Side-chain replacements in a minibinder against a Lactobacillus crispatus helix-turn-helix protein

The target is a helix-turn-helix domain-containing protein from Lactobacillus crispatus.

Target sequence: MDIGTALRHLRDDLGLTQKQMIQGTKITVSHYSKLEKGQNRIFIENLVEILKQRNISLSYFVDHYLNDENSEKEVNYSEILNIAFYEKDKIAAEEIKRQIFSDKSSSNELRDRATLIVDMIDNQGQSNVDARIINYAWC

Starting binder sequence: SETEKMIKQTLYQIFMLDFKILVNKRLLHALLDALAEDPDNEELEIMAEITAALIRKLTAIRKEKKEILKELVMQYMAEQAEKAKNQ

Structure prediction before any mutation:
């Protein structure tokens, strides 16, 4: 995952605007927005300053955001799946479920959710409670 | 059963919350893009703050619904075990 995308995911998890994310730093909102989009190089000094003001250690950021390529894929799969659920789009739901199951990096939570969503579209929520629901509830 | 019905309703609510969270995250992204082009726009800043607060609230509700789902599943399993003892 690139640093800009990782910063956006961190900011989303913190529930902050870009202005709030850079509060206490010398970084402008315009510069920070370009950093998130990968349009500007990120200097280490600026990254450390942002993380320091948000009380996030660099090691935590590297381990949970930069080195987690599976997190980006997981988010993308999850978004496609959520849209398919809302639209009751069986074809889209089945296709994204197939992609999720073929990807070894996909979490068990995502696999269970994909199975349940396809089933709910097919059966309009009339399916019996089974192991898939139980496994999802415990994760 | 009533427990099964409640499980299915709770699961539906969780997935609807996932969609609502997604929509609001995309709205927040669009507002932040607009702020990058107009950084001193107070109205956009207020809208972004409200949207971010809504995302946090929806996420907290989803967490609560997930805990309710666990409780309902435990109740369901206890009901099934009781049925098995009577057969």
């Amino acid at each position: 995952m690139d640093i800009g995308t990782a910063l956006r995911h961190l900011r989303d998890d913190l529930g902050l605007t870009q202005k709030q994310m850079i509060q206490g730093t010398k970084i402008t909102v315009s510069h920070y927005s370009k950093l998130e989009k990968g349009q500007n190089r990120i200097f280490i000094e600026n990254l450390v300053e942002i993380l320091k003001q948000r009380n996030i250690s660099l090691s935590y950021f590297v381990d949970h955001y930069l080195n987690d390529e599976n997190s980006e894929k997981e988010v993308n799969y999850s978004e496609i799946l959520n849209i398919a659920f809302y639209e009751k789009d069986k074809i889209a739901a089945e296709e994204i479920k197939r992609q999720i199951f073929s990807d070894k990096s996909s979490s068990n939570e995502l696999r269970d959710r994909a199975t349940l969503i396809v089933d709910m579209i097919d059966n309009q929520g009339q399916s019996n409670v089974d192991a898939r629901i139980i496994n999802y509830a415990w994760c | 059963s009533e427990t099964e019905k409640m499980i299915k309703q709770t699961l539906y609510q969780i997935f609807m919350l996932d969609f609502k969270i997604l929509v609001n995250k995309r709205l927040l992204h669009a507002l932040l893009d607009a702020l990058a082009e107009d950084p001193d726009n107070e109205e956009l800043e207020i809208m972004a703050e409200i949207t971010a607060a809504l995302i946090r609230k929806l996420t907290a509700i989803r967490k609560e619904k997930k805990e309710i789902l666990k409780e309902l599943v435990m109740q369901y399993m206890a009901e099934q075990a009781e049925k098995a003892k009577n057969q």

All structures and outcomes described here are computed predictions, and none has been checked by experiment.

The first mutant is R26->Y + V73->R. In the parent, here the starting binder, R26 on helix 1 forms a salt bridge with target E79, and V73 on helix 2 lies against target I134 and A137. The variant shows greatly reduced predicted binding, and no reliable complex emerges. Losing an ion pair and putting a charge on a nonpolar patch could each be responsible.

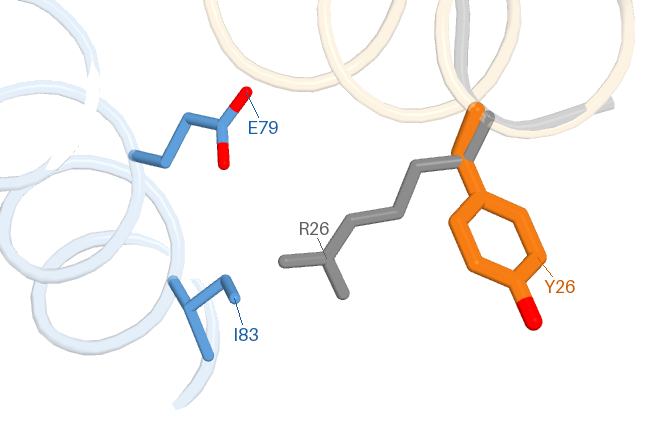
R26->Y overlaid on the parent's pose near target E79 and I83, with the old side chain gray, the new one orange and target residues blue. The close-ups each come from a single predicted structure, whose polar contacts are dashed; the discussion ignores those that don't recur across predictions.

In I7->L + L11->H, both replacements lie on helix 1, where I7 touches target V129 and L11 sits among target L116, M120, I133 and Y136. Swapping them in is expected to leave a far weaker binder, and its position on the target is uncertain. A rigid, polar imidazole may suit these greasy surroundings poorly, although I7->L cannot be excluded as a cause.

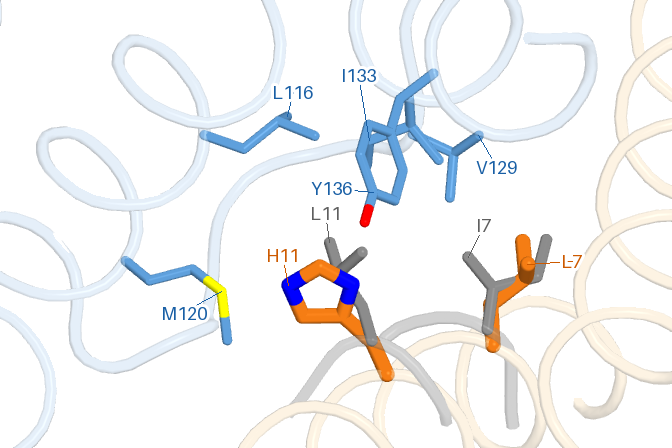
L11->H and I7->L overlaid on the parent's pose, with target L116, M120, V129, I133 and Y136.

L11->F + A36->S alters the same leucine along with an alanine that only grazes target S30 and S33. This binder is predicted to be a much weaker hit than the parent, again without a dependable pose. Phenylalanine is hydrophobic, so ring shape may matter more than polarity at position 11, though neither ring is tested alone.

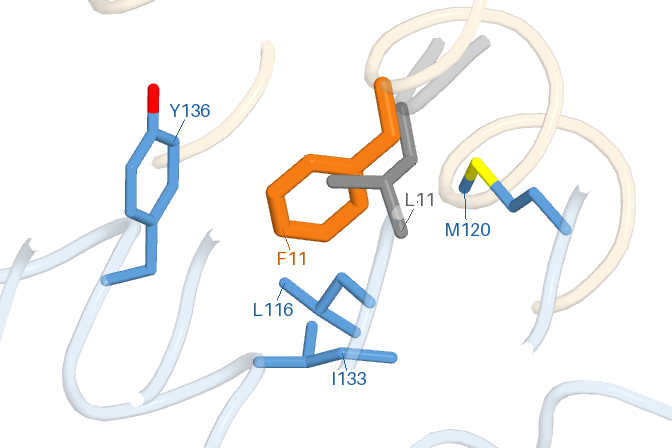
L11->F among target L116, M120, I133 and Y136.

A36->D changes that lightly contacting helix 1 alanine by itself. The variant shows improved predicted binding and becomes the parent. D36 hydrogen bonds to target S33 and forms a salt bridge with target K37; elsewhere, binder H29 gains a hydrogen bond to target D12, and binder A52 meets target L16. The carboxylate probably helps by engaging polar partners that a methyl group cannot use.

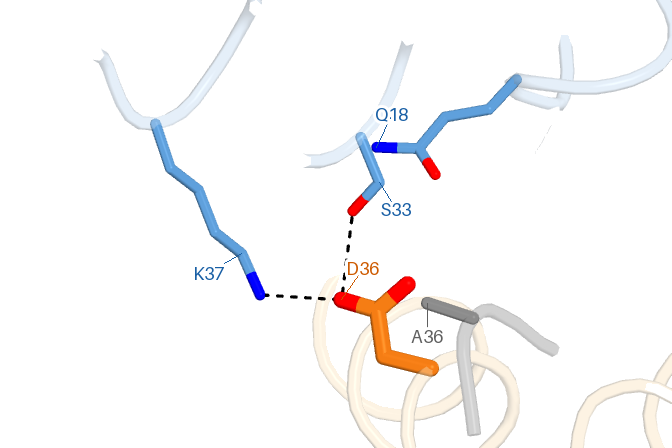
A36->D beside target Q18, S33 and K37.

The next mutant is H29->E + R62->L + K70->F. H29 holds the hydrogen bond to target D12, R62 bonds to target Y136 while lying near the like-charged R113, and K70 rests on target A137. These replacements are expected to leave a much weaker binder. E29 now faces the negative D12, L62 finds no stable partner, and F70 touches target W138. Binder D33 also loses its salt bridge to target K37. Repulsion at position 29 is a plausible cause, but the three effects cannot be separated.

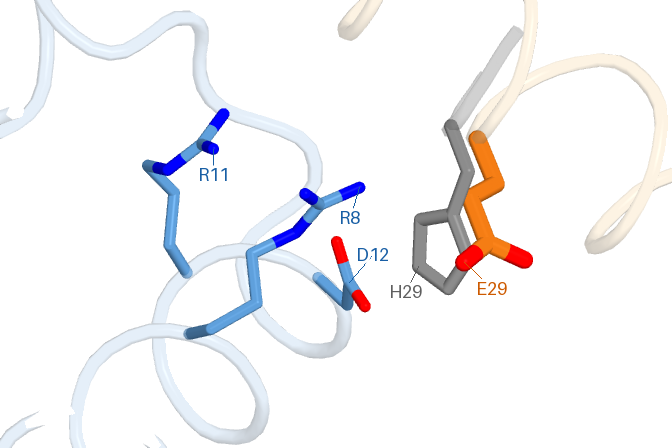
H29->E near target R8, R11 and D12.

F19->N + K66->Q replaces a ring lying on target I83 and Y86, and a lysine that contacts target Y136 and A137 and bonds to the Y136 backbone. The binder is a weaker predicted hit than the parent. N19 retains only Y86, while Q66 bonds to the backbone of both Y136 and A137 but no longer packs against them. Binder D18 gains a salt bridge with target R113, whereas binder L11 and Y12 lose target L116 and M120, respectively. Looser packing may contribute, though neither replacement can be singled out.

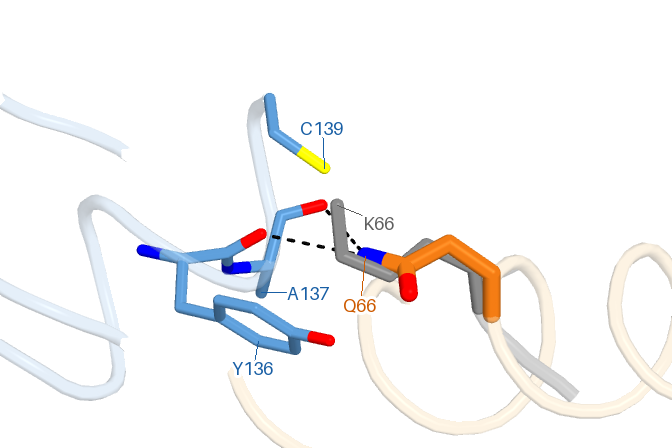
K66->Q beside target Y136, A137 and C139.

K8->Y replaces a helix 1 lysine that hydrogen bonds to the backbone of target S127. The variant shows essentially unchanged predicted binding, and the parent stays. Y8 keeps that bond, adds another to S127, and lies against target M120, S127 and I133. However, binder L11 loses target L116 and binder Y12 loses target M120, so the ring may simply trade one set of contacts for another.

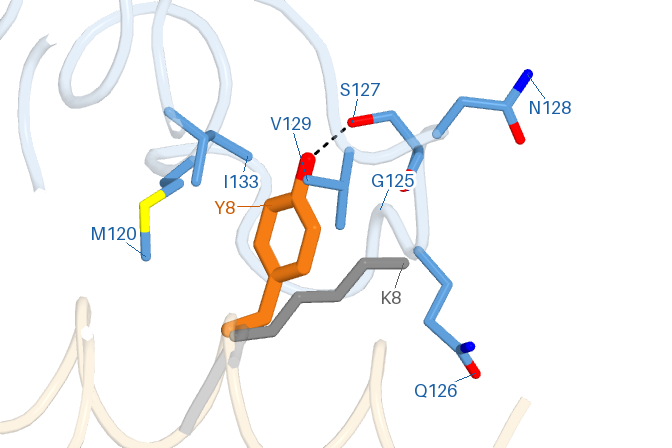
K8->Y with target M120, I133 and the G125 to V129 segment.

F19->Y adds a hydroxyl to the ring that covers target I83 and Y86. Swapping it in is expected to leave about as good a binder, and it is not retained. Tyrosine touches the same two residues, and its hydroxyl apparently finds nothing useful to do.

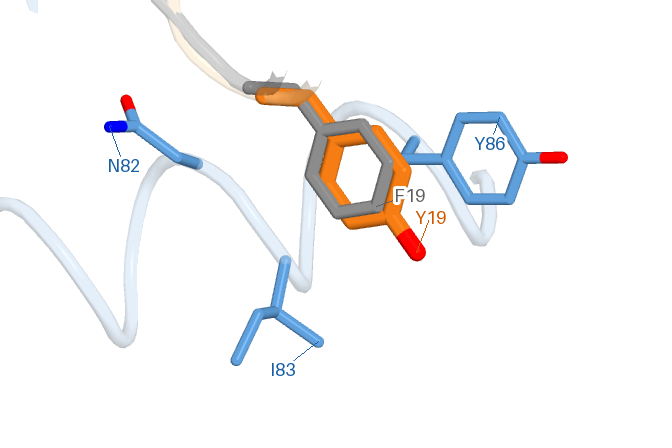
F19->Y beside target N82, I83 and Y86.

L28->R lengthens and charges a helix 1 residue at the fringe of target R11, L16 and T17. This binder ranks as a weaker predicted hit than the parent. R28 reaches target G15 and bonds to its backbone, and binder H29, D33 and D36 all engage target R8. Meanwhile, binder K25, L32 and D33 lose target D12, Q18 and K37, respectively. The new arrangement seems to be worth less than the one it displaces.

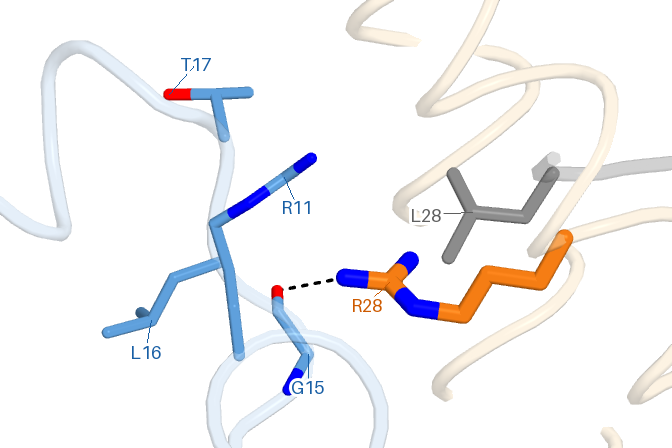
L28->R near target R11, G15, L16 and T17.

D18->L + D36->Y removes two acids from helix 1. D18 makes only glancing contact with target N82 and R113, while D36 bonds to target S33 and K37. The variant shows sharply reduced predicted binding and cannot be placed with confidence. Loss of D36 is the likelier cause, given its benefit in isolation, although D18->L may contribute.

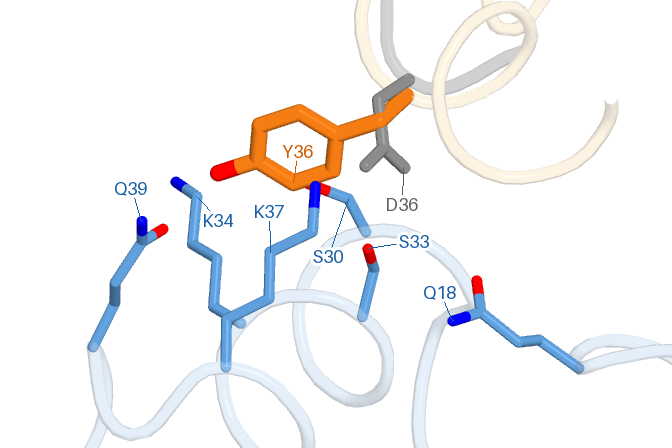
D36->Y overlaid on the parent's pose near target Q18, S30, S33, K34 and K37.

L22->T + L32->E replaces two helix 1 leucines, the first lying on target E79 and I83 and the second on target Q18. Swapping in the pair is expected to give a stronger binder, and it becomes the parent. T22 keeps E79 and hydrogen bonds to target N82. E32 forms a salt bridge with target R11, lies along target T17 and Q18, and bonds to the Q18 backbone. Binder E45 also pairs with target K19. Both sites offer polar groups that leucine cannot bond to, so either replacement could supply the gain.

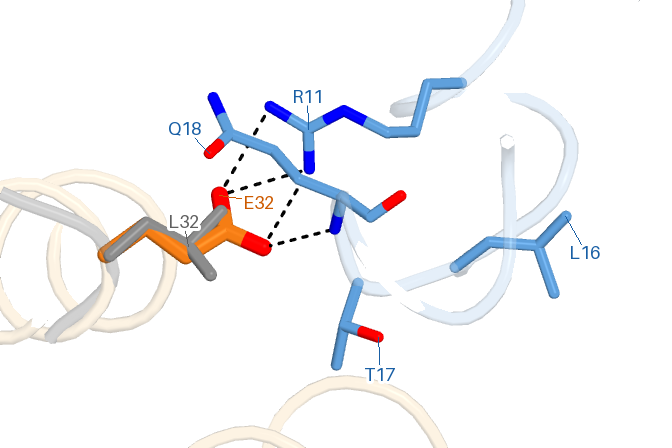
L32->E with target R11, L16, T17 and Q18.

In D18->Y + V73->M, the aspartate only skims target N82, R113 and Y136, and the valine contacts target I134 and A137. The binder is predicted to be a comparable hit, so the parent is kept. Y18 lies on N82 and R113 and bonds to target E109, while M73 spreads over target V129, I133, I134 and W138. Binder R62 loses its bond to Y136 but also its proximity to R113. Both sites evidently have room for larger side chains, though the added contacts bring no net benefit.

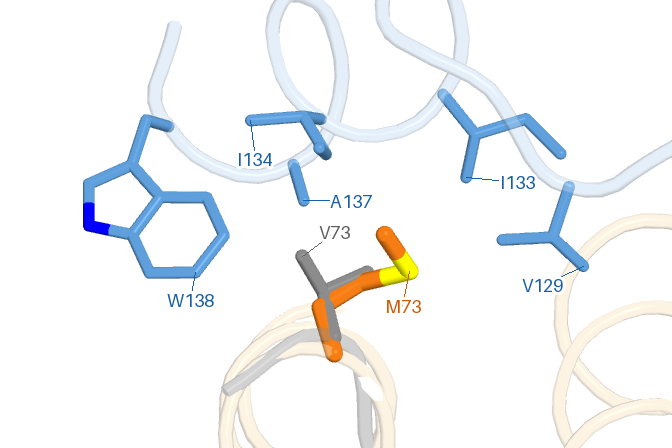
V73->M among target V129, I133, I134, A137 and W138.

E4->S + L11->Q + F19->G changes three helix 1 residues. E4 touches target V129, L11 sits among target L116, M120, I133 and Y136, and F19 covers target N82, I83 and Y86. The variant shows improved predicted binding and is carried forward. S4 keeps V129, Q11 keeps M120 and Y136, and G19 hardly reaches the target. Elsewhere, binder Y12 bonds to target K88, D18 pairs with target R113, and K20 meets target Y86, while binder K8 and K66 lose target S127 and Y136, respectively.

Removing the ring may let the helix settle differently, and flexible glutamine may fit where histidine and phenylalanine seem not to. No single replacement can be credited, but neither L11 nor F19 is indispensable. Lost packing at position 19 is therefore an incomplete explanation for F19->N + K66->Q.

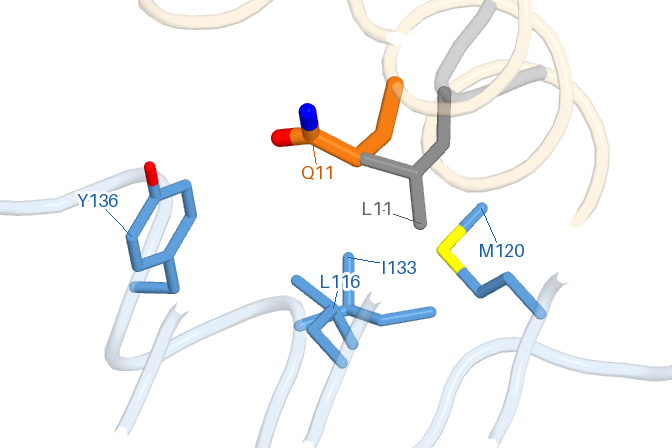
L11->Q among target L116, M120, I133 and Y136.

K8->A shortens a lysine that now rests on target I133. The replacement is expected to leave a roughly equal binder and is not adopted. A8 only brushes target M120, G125 and I133. Since tyrosine was also neutral, position 8 appears to contribute little.

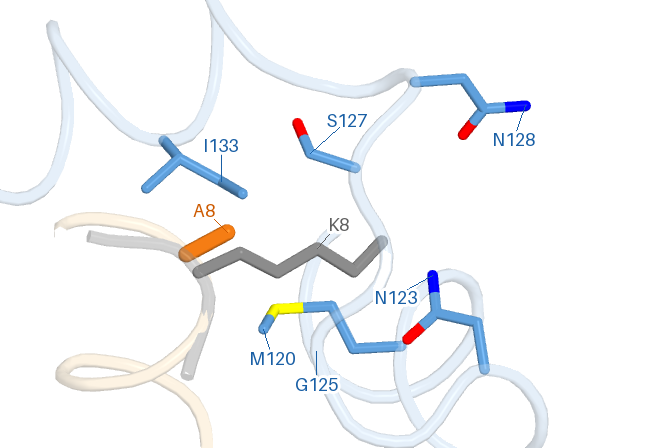
K8->A near target M120, N123, G125, S127 and I133.

Q11->K + E32->H + K70->I alters the glutamine on target M120 and Y136, the glutamate bonded to target R11 and Q18, and a lysine in marginal contact with target A137. This binder is a far weaker predicted hit, with no trustworthy pose. A charge in the nonpolar site at position 11 and a lost salt bridge at position 32 are both reasonable explanations.

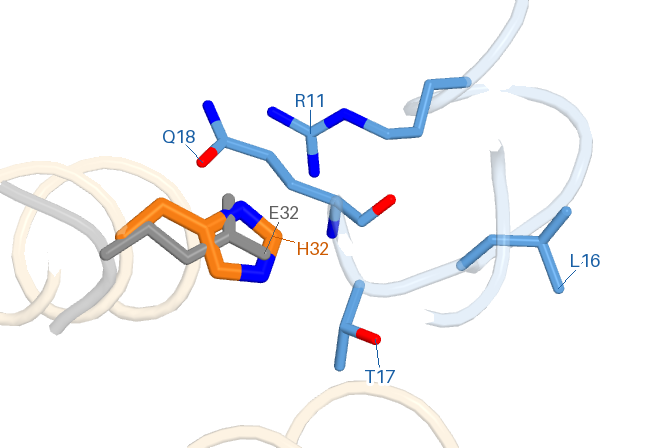
E32->H overlaid on the parent's pose, with target R11, L16, T17 and Q18.

A52->L enlarges the helix 2 alanine that lies on target L16. The variant shows reduced predicted binding. L52 touches target G15, L16 and T17, but binder K25 loses target D12 and D13, and binder E32 leaves T17 and approaches the negative target E36. The extra bulk probably pushes neighboring polar contacts out of register.

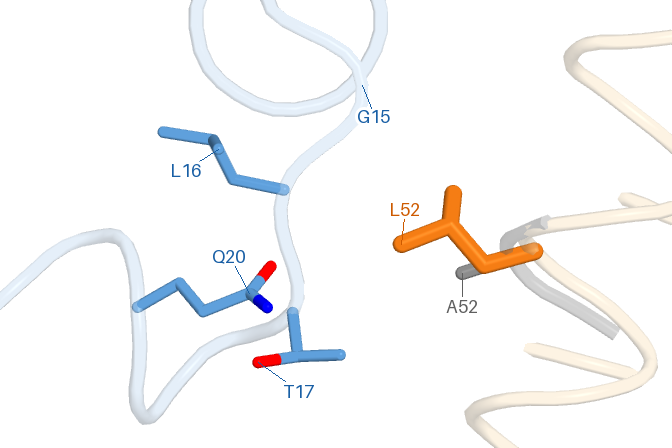
A52->L against target G15, L16, T17 and Q20.

E32->R reverses the charge of the residue that pairs with target R11 and lies along T17 and Q18. Swapping it in is expected to leave a weaker binder. R32 makes no lasting contact, binder H29 loses target R8 and D12, and binder D33 loses target K37. Repulsion from R11 is the likely reason, and this single replacement supports a real role for the acid.

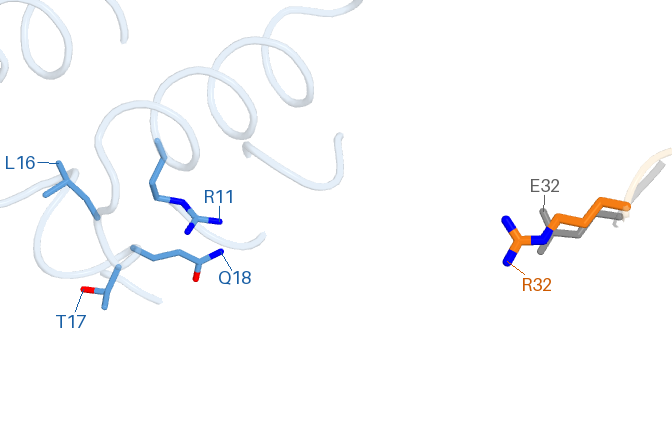
E32->R near target R11, L16, T17 and Q18.

F15->Y + A52->E replaces the phenylalanine surrounded by target F85, R113, L116, I117 and M120, together with the alanine on target L16. The binder is predicted to be a much weaker hit than the parent, and its placement is unresolved. A hydroxyl may be hard to bury in this largely nonpolar pocket, and glutamate adds charge where even leucine's bulk was unfavorable. Either could account for the loss.

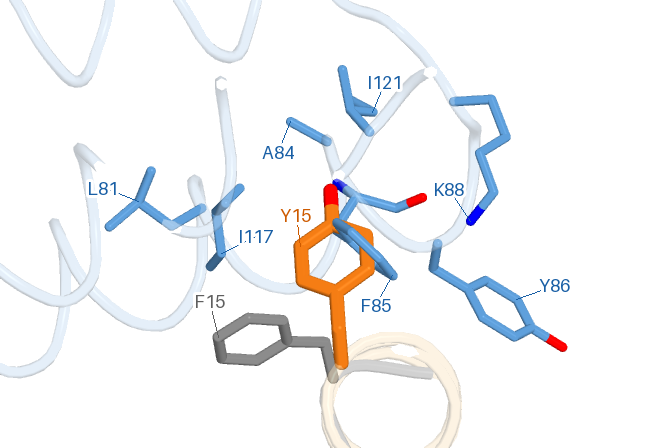
F15->Y overlaid on the parent's pose, with target L81, A84, F85, Y86, K88, I117 and I121.

The best design thus carries E4->S + L11->Q + F19->G + L22->T + L32->E + A36->D. It has a confidently modelled interface and far better predicted binding than the starting binder.

Final binder sequence: SETSKMIKQTQYQIFMLDGKITVNKRLLHALEDALDEDPDNEELEIMAEITAALIRKLTAIRKEKKEILKELVMQYMAEQAEKAKNQ

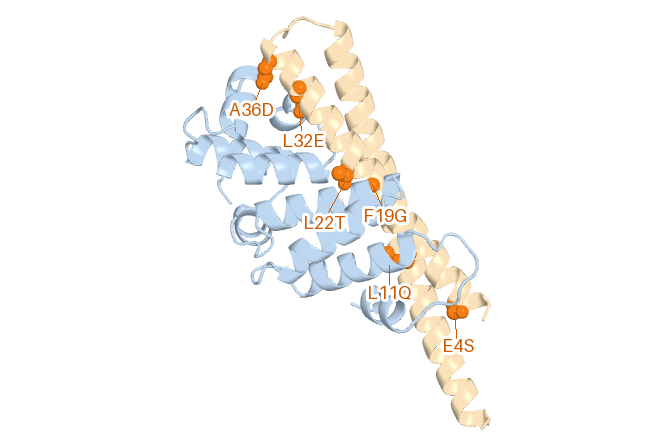
The final complex, with the target pale blue, the binder pale orange and side chains that differ from the start as orange spheres.

The predictions favor a binder whose helix 1 serves both a hydrophobic patch and a charged one. Binder Y12, F15 and M16 cover the surface around target F85, Y86 and M120, with a flexible, uncharged leucine or glutamine at position 11. On the charged patch, the best-supported choices are binder D36, facing target S33 and K37, and E32, facing target R11. The best design also pairs binder H29 with target D12, T22 with N82, R26 with E79, and D18 with R113, although these are not tested singly. On helix 2, the predictions favor a small residue at position 52 and a nonpolar one at 73, while positions 8 and 19 need no large side chain.

The predictions disfavor arginine at binder positions 28 and 32 and added bulk at 52. Less certainly, because they occur only in combinations, they also disfavor rings or lysine at 11, tyrosine at 15, 26 or 36, an acid at 29, and arginine at 73. Extra contacts appear to help little when they displace existing ones.